# Side-chain swaps in a minibinder against mannose-6-phosphate isomerase

A tryptophan in a loop near the start of the chain was the landmark of this site on mannose-6-phosphate isomerase from Actinomycetes. The binder was a helical minibinder of 72 residues. All structures and binding outcomes here were computed, and none was measured.

Target sequence: MARPDTPVNLSEKLAGIEDHWSPRTVMEVNGLELKVSKFKGEFVWHSHAEGDEMFLVLRGELTIELRDRESVRLGPGEMFVVPRGVEHRPVTPEGCDVVLLDPEGALNTGEVEDSELRREAEWA

Starting binder: MATYEEALERLREVYPKVLEALRSPNNRENLAIVYQSFVLENRGKDPSPEDFVRFFERERERNPYFFRPFVE

Predicted complex (target, then binder):
Amino acid sequence: MARPDTPVNLSEKLAGIEDHWSPRTVMEVNGLELKVSKFKGEFVWHSHAEGDEMFLVLRGELTIELRDRESVRLGPGEMFVVPRGVEHRPVTPEGCDVVLLDPEGALNTGEVEDSELRREAEWA
Amino acid sequence: MATYEEALERLREVYPKVLEALRSPNNRENLAIVYQSFVLENRGKDPSPEDFVRFFERERERNPYFFRPFVE
């Protein structure tokens, strides 16, 4: 997969996305993937064993519920990193636009082992 | 404990659209995350594949936006 060689506008990429909870990669740099997604509703409790995950909100509000600590609320321009192994649940009843940063090729599936689940970027 | 493959087999019998949805890498990852969540909730128990389908249906009622690809 090739990185873009002209500027990327995140809002323009997000405007082309209609589904939710289905991140699209918009940049790769130094072994990291930067992705954009629309969230709406409540996700399930889960954790990521293979890497930390950054959440940055561009529009709307996102609450990240965390196991055994206070939730984190993010508005536009705010970011938070969920460390690997920390159980969390993103919640956004009214919806939000989010930027994610995580390791290239990381599997976010915990104990599921399937070579077909090898993470492949879906580009926007 | 139901394995992911046993759980998935039972799920696709109830929701045939799951097979088509899993052609997408993001949908494959998301369904595996649902299974991880099921395993986390059932630590120390021996849940069946049918228990996974009930878990899936419960979570779908809470967030239809997340589950739409698997059932529509």

That tryptophan was the target's W21. Binder helix 3 ran from it past the target's F43 to H46 stretch, with helices 4 and 5 alongside. Every swap was in the binder. Each mutant was built on and compared with the baseline, the best design so far, and its swaps were kept only where stated.

## R28->E and R62->Y

R28 in helix 3 lay against target L117, and R62 in helix 4 formed a salt bridge with target E42. For this mutant, predicted binding deteriorated. Neither replacement held a contact. Losing the bridge or putting an acid near target E116 could each have been responsible.

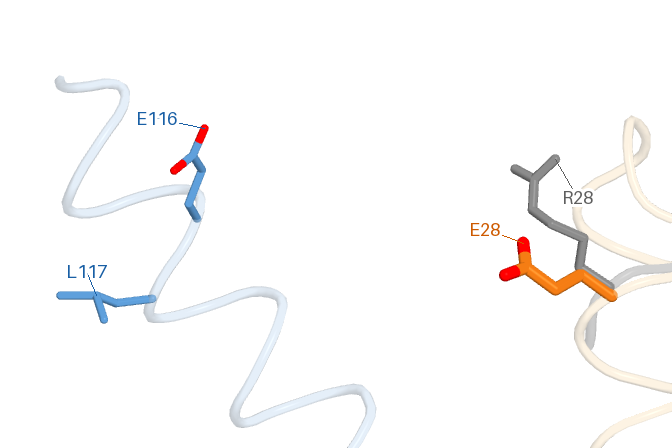
R28->E near target E116 and L117, with the old side chain gray, the new one orange and target residues blue. Only one of the repeated predictions is pictured each time, with dashes for its possible hydrogen bonds; the text follows the consensus of the predictions, so the two can differ.

## R28->W and L40->F

R28 rested on target L117, and L40, farther along helix 3, on target E87. The predicted direction of binding was downward. W28 moved to target R119 and F40 stayed on E87, but the salt bridges from binder R43 to target E87 and binder R62 to target E42 disappeared. The rings may have disturbed the fit that supported them.

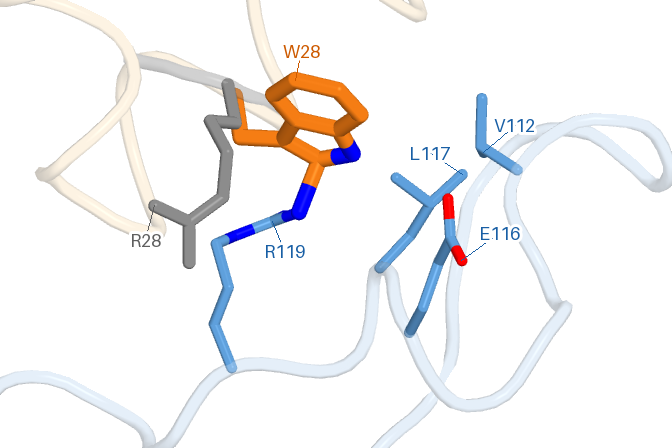
R28->W with target V112, E116, L117 and R119.

## I33->F

I33, midway along helix 3, touched target F43, H46 and N108. With the swap in place, the modelled binder roughly matched the baseline. The ring also reached target H48, while binder E59 left target V44. There seemed to be room for a larger hydrophobic residue, but little reward.

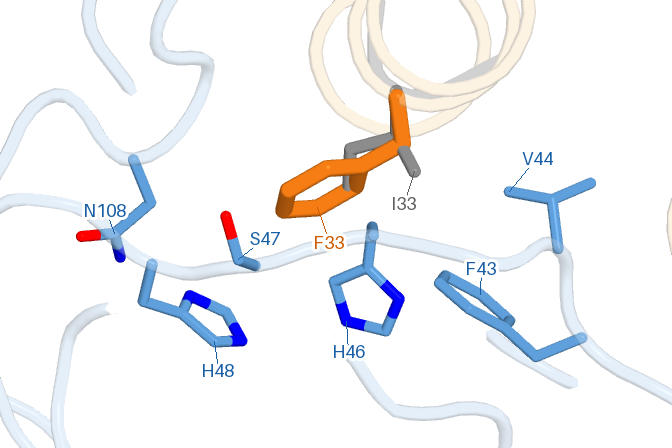
I33->F among target F43, H46, H48 and N108.

## P25->D and Y35->Q

P25 opened helix 3 against target E120 and E122, and Y35 leaned on target V112. These swaps were expected to lower affinity. Both positions lost contact and the binder shifted. An aspartate facing glutamates was plausibly repelled, and glutamine offered less nonpolar surface than tyrosine.

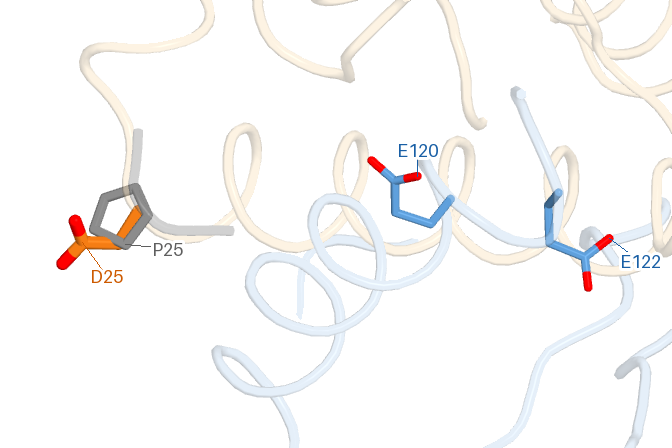
P25->D beside target E120 and E122.

## L40->M

L40 in helix 3 met target E87. For the methionine mutant, predicted binding persisted about unchanged. M40 also reached target W45 and H46, so a flexible chain apparently fitted without adding much.

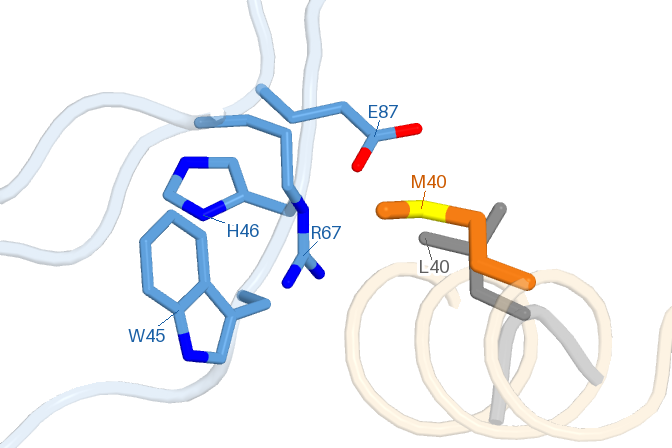
L40->M with target W45, H46, R67 and E87.

## N63->Y and Y65->D

N63, in the loop before helix 5, touched target G41 and E42 and hydrogen-bonded to the E42 backbone. Y65 in helix 5 lay against target H20 and K40. Predicted binding went sharply downward. Y63 met target E42, V44 and R89 without the hydrogen bond, and D65 only grazed target W21 and K40. Either the lost bond or the lost aromatic surface could have been costly.

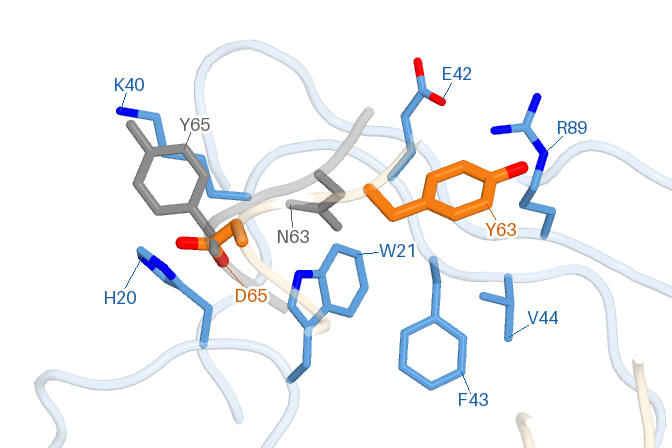
N63->Y and Y65->D with target H20, W21, K40, E42, V44 and R89.

## L40->Y and E59->W

L40 sat against target E87, and E59 in helix 4 against target V44. With both swaps, the modelled binder fell far short of the baseline. It could not be placed reliably, so there were no contacts to interpret. Crowding by the large rings was one possibility.

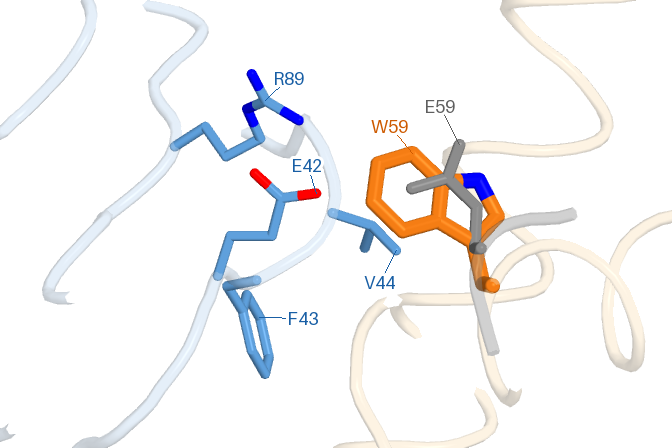
E59->W near target E42, F43, V44 and R89.

## Y4->F

Y4 in helix 1 touched target V112. The swap was expected to leave affinity essentially intact. F4 kept that contact and added target L117, suggesting that the hydroxyl mattered little on this nonpolar patch.

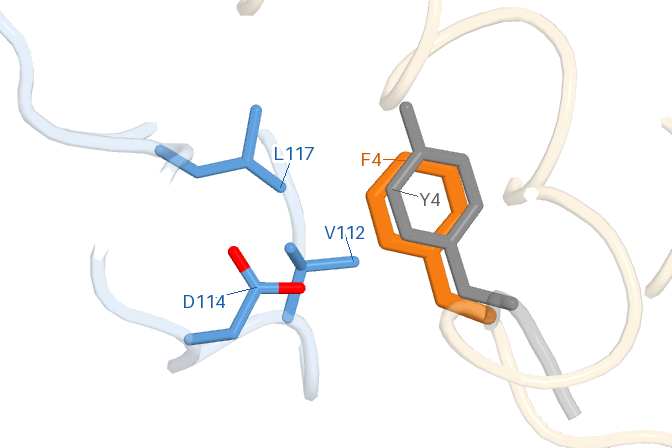
Y4->F with target V112, D114 and L117.

## L22->A and I33->F

L22 in helix 2 had no lasting contact with the target, while I33 met target F43, H46 and N108. For this mutant, predicted binding improved, and it became the baseline. F33 added target H48 and T109, and binder F66 and F67 reached target V44. Since I33->F alone had been neutral, L22->A probably contributed, alone or in combination. A22 stayed off the target, so its contacts did not explain how.

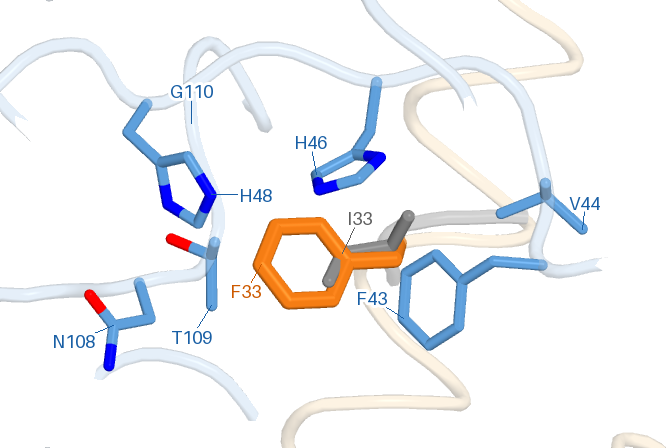
I33->F with target F43, H46, H48, N108 and T109.

## Q36->L and S37->R

In helix 3, Q36 touched target H46, T109 and G110 and hydrogen-bonded to the backbone of target S47 and T109. S37 touched target V44 and bonded to the target's W45 backbone. The predicted direction was steeply downward. L36 lost contact, and R37 formed a salt bridge with target E87 but approached the like charge of target R67. The bridge apparently could not repay the lost backbone bonds.

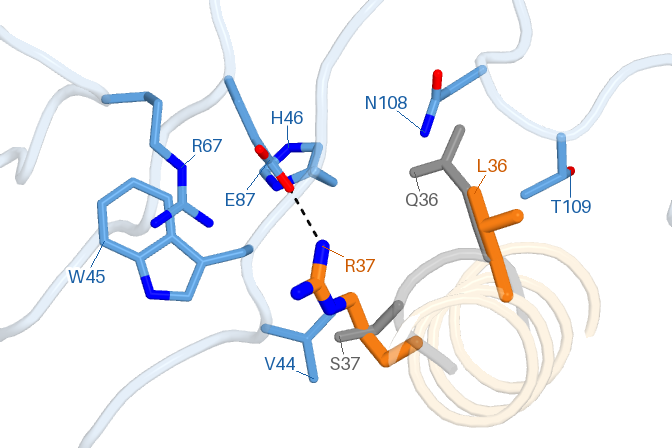
Q36->L and S37->R with target V44, W45, H46, R67, E87 and T109.

## F66->L

F66 in helix 5 lay against target W21, F43 and V44. With leucine in place, the modelled binder outperformed the baseline and replaced it. L66 kept W21 and F43 but gave up V44. The gain came despite less contact, perhaps because a smaller aliphatic side chain fitted the aromatic pair more comfortably.

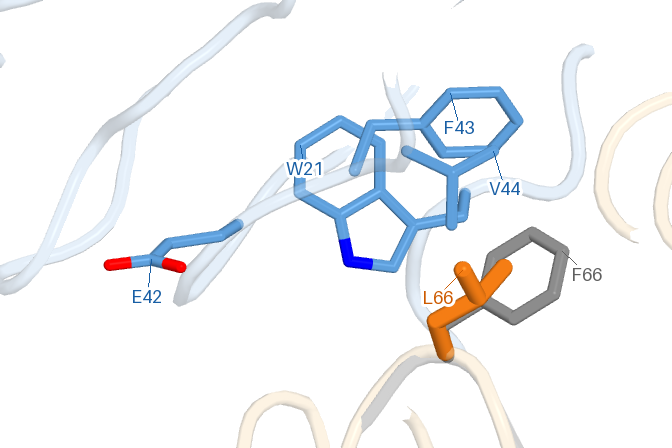
F66->L against target W21, F43 and V44.

## S37->A

S37 touched target V44 and hydrogen-bonded to the backbone of target W45. The swap was expected to leave affinity about the same. A37 kept V44 without the bond. Small size therefore seemed more important than the hydroxyl, which pointed to Q36->L or arginine's bulk and charge in the earlier loss.

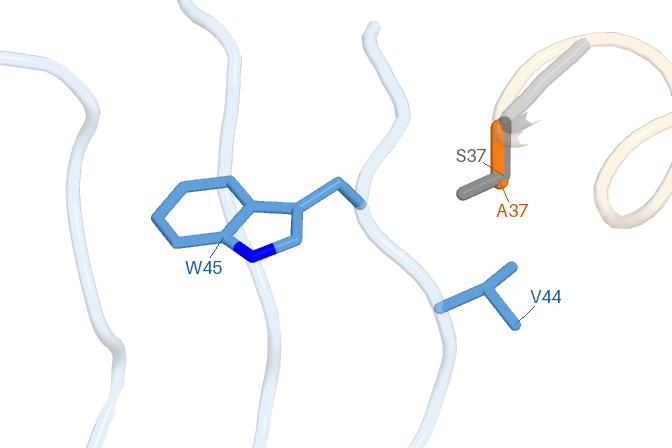
S37->A beside target V44 and W45.

## E29->Y

E29 in helix 3 only brushed target A106 and N108 in this baseline. For the tyrosine mutant, binding probably stayed much as it was. Y29 settled against target L107, an apparently peripheral contact.

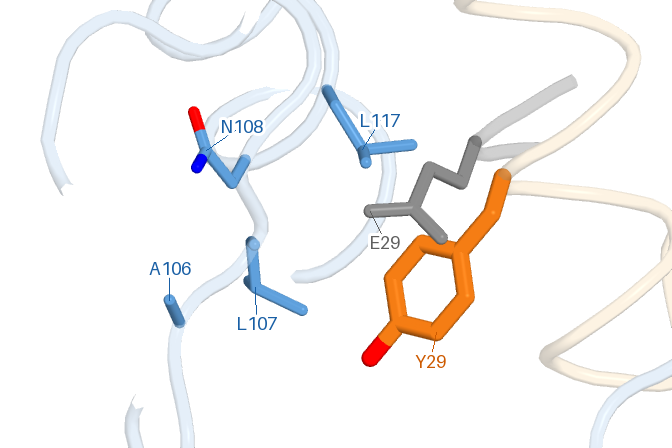
E29->Y with target A106, L107, N108 and L117.

## R28->N and Y35->A

R28 lay on target L117, and Y35 now on target E111. Predicted binding headed far downward. N28 only skimmed target L117 and R118, A35 lost contact, and the binder shifted, breaking hydrogen bonds from binder S24 and N26. Both mutants lacking Y35 had shifted, hinting that its ring steadied helix 3, though neither isolated it.

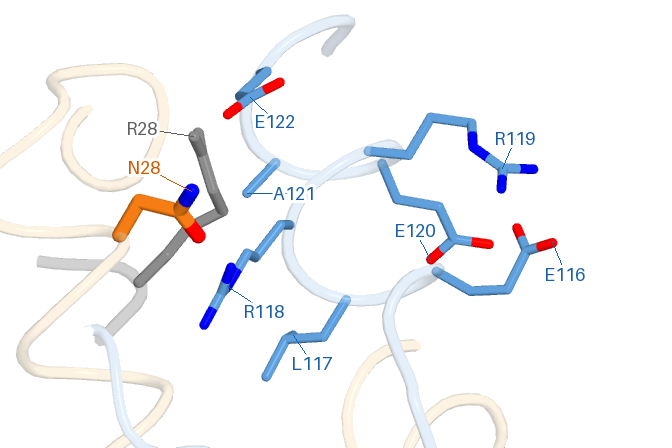
R28->N near target E116, L117, R118 and R119.

## Y4->D and S24->K

Y4 touched target V112, and S24, in the loop before helix 3, hydrogen-bonded to target E122. With both swaps, the modelled binder was about level with the baseline. D4 made only glancing contact with target V112 and L117, and K24 held none. Both original contacts therefore looked dispensable.

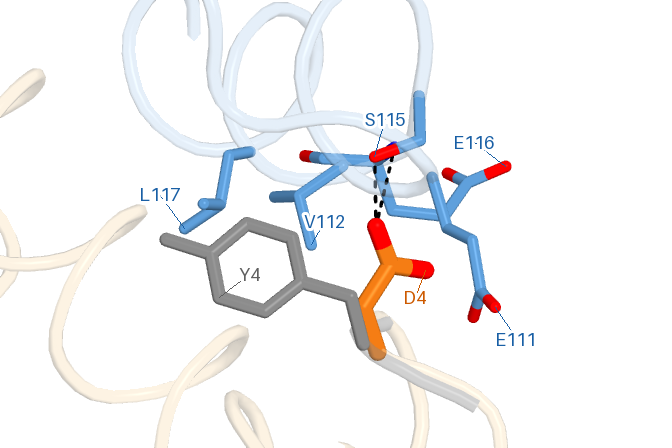
Y4->D near target E111, V112 and L117.

## F33->I and N63->S

F33 touched target F43, H46, H48, N108 and T109, while N63 now rested on target E42 without a hydrogen bond. These swaps were expected to raise affinity, and the mutant became the baseline. I33 kept F43 and H46, S63 bonded to the E42 backbone, and binder V34 and E59 met target V44. The short serine may have suited that close approach, but it was never tested alone.

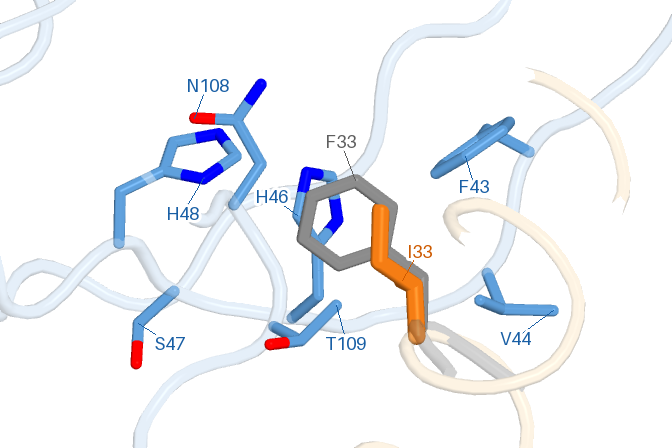
F33->I with target F43, H46, H48, N108 and T109.

## E59->F and Y65->D

E59 touched target V44, and Y65 target H20 and K40. For this mutant, predicted binding deteriorated greatly. F59 stayed on V44, while D65 kept only H20. Both Y65->D mutants had fared very poorly, suggesting that the ring's broad surface was worth more than an acid near K40. However, both mutants with a ring at 59 had done so too.

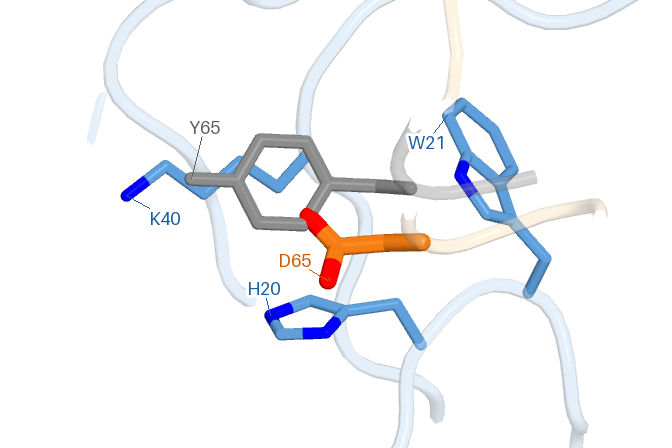
Y65->D with target H20, W21 and K40.

## N26->M and N30->W

In helix 3, N26 hydrogen-bonded to target S22, E122 and the P23 backbone. N30 bonded to the backbone of target W21 and touched target F43. The predicted direction was strongly downward, and no reliable binding position emerged. Larger, mostly nonpolar side chains probably could not reproduce this close polar network.

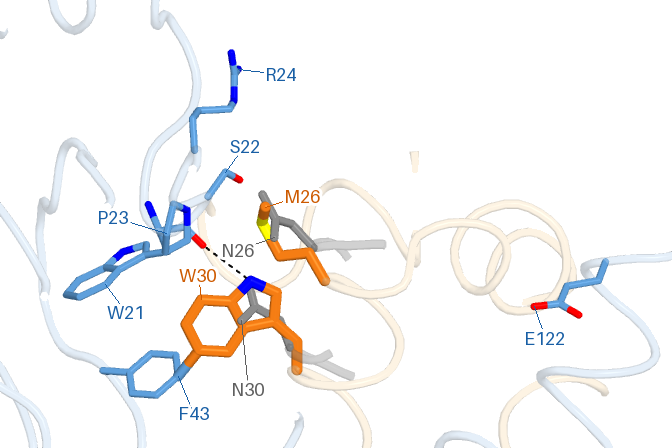
N26->M and N30->W with target W21, S22, P23, F43 and E122.

## R28->F and L66->F

R28 met target L117, and L66 target W21 and F43. With both rings in place, the modelled binder underperformed the baseline. F28 moved to target V112, F66 regained target V44, and binder S24, P25 and N26 lost contacts with target E122. The result agreed with the earlier preference for L66, although R28->F may have shared the cost.

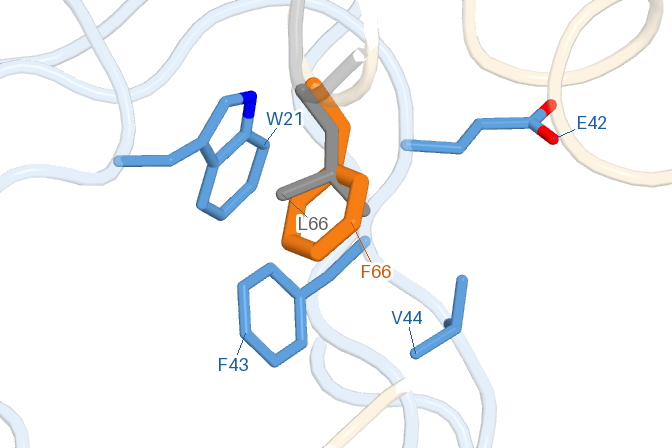
L66->F against target W21, F43 and V44.

## The resulting design

The best design was the F33->I and N63->S mutant, which differed from the start by L22->A, N63->S and F66->L. It was predicted to bind far better than the starting design, with a confidently modelled interface.

Final binder: MATYEEALERLREVYPKVLEAARSPNNRENLAIVYQSFVLENRGKDPSPEDFVRFFERERERSPYLFRPFVE

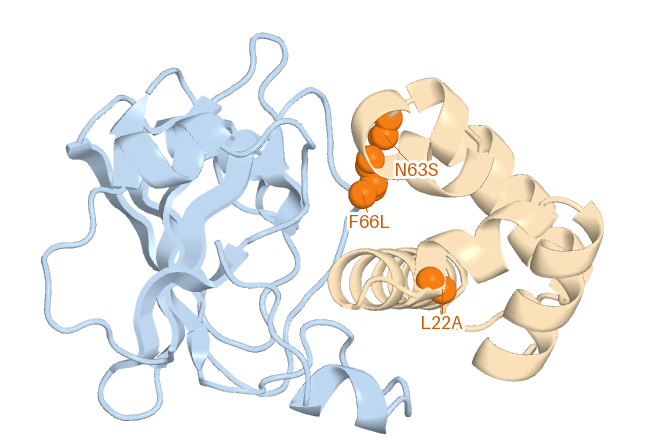
The final complex, with the target pale blue, the binder pale orange and side chains that differ from the start as orange spheres.

## What the predictions favored

The predictions favored close-fitting hydrophobic residues around target W21, F43 and H46: leucine over phenylalanine at binder 66, and isoleucine or phenylalanine at 33. They favored polar side chains facing the target's loop backbone, namely binder N26, N30, Q36 and S63, with a small residue at 37. Binder Y65 against target H20 and K40 looked worth keeping, as did P25, R28 and Y35, and alanine at 22 came with a gain. Apart from positions 33, 37 and 66, these preferences rested on paired swaps.

Binder positions 4, 24 and 29 tolerated change, and 40 accepted methionine. The predictions disfavored mutants with rings at 28, 40 or 59, acids at 25, 28 or 65, or bulky replacements for the backbone-bonding residues. Extra contact alone brought no predicted gain, and the target seemed to reward fit and well-placed hydrogen bonds more than side-chain size.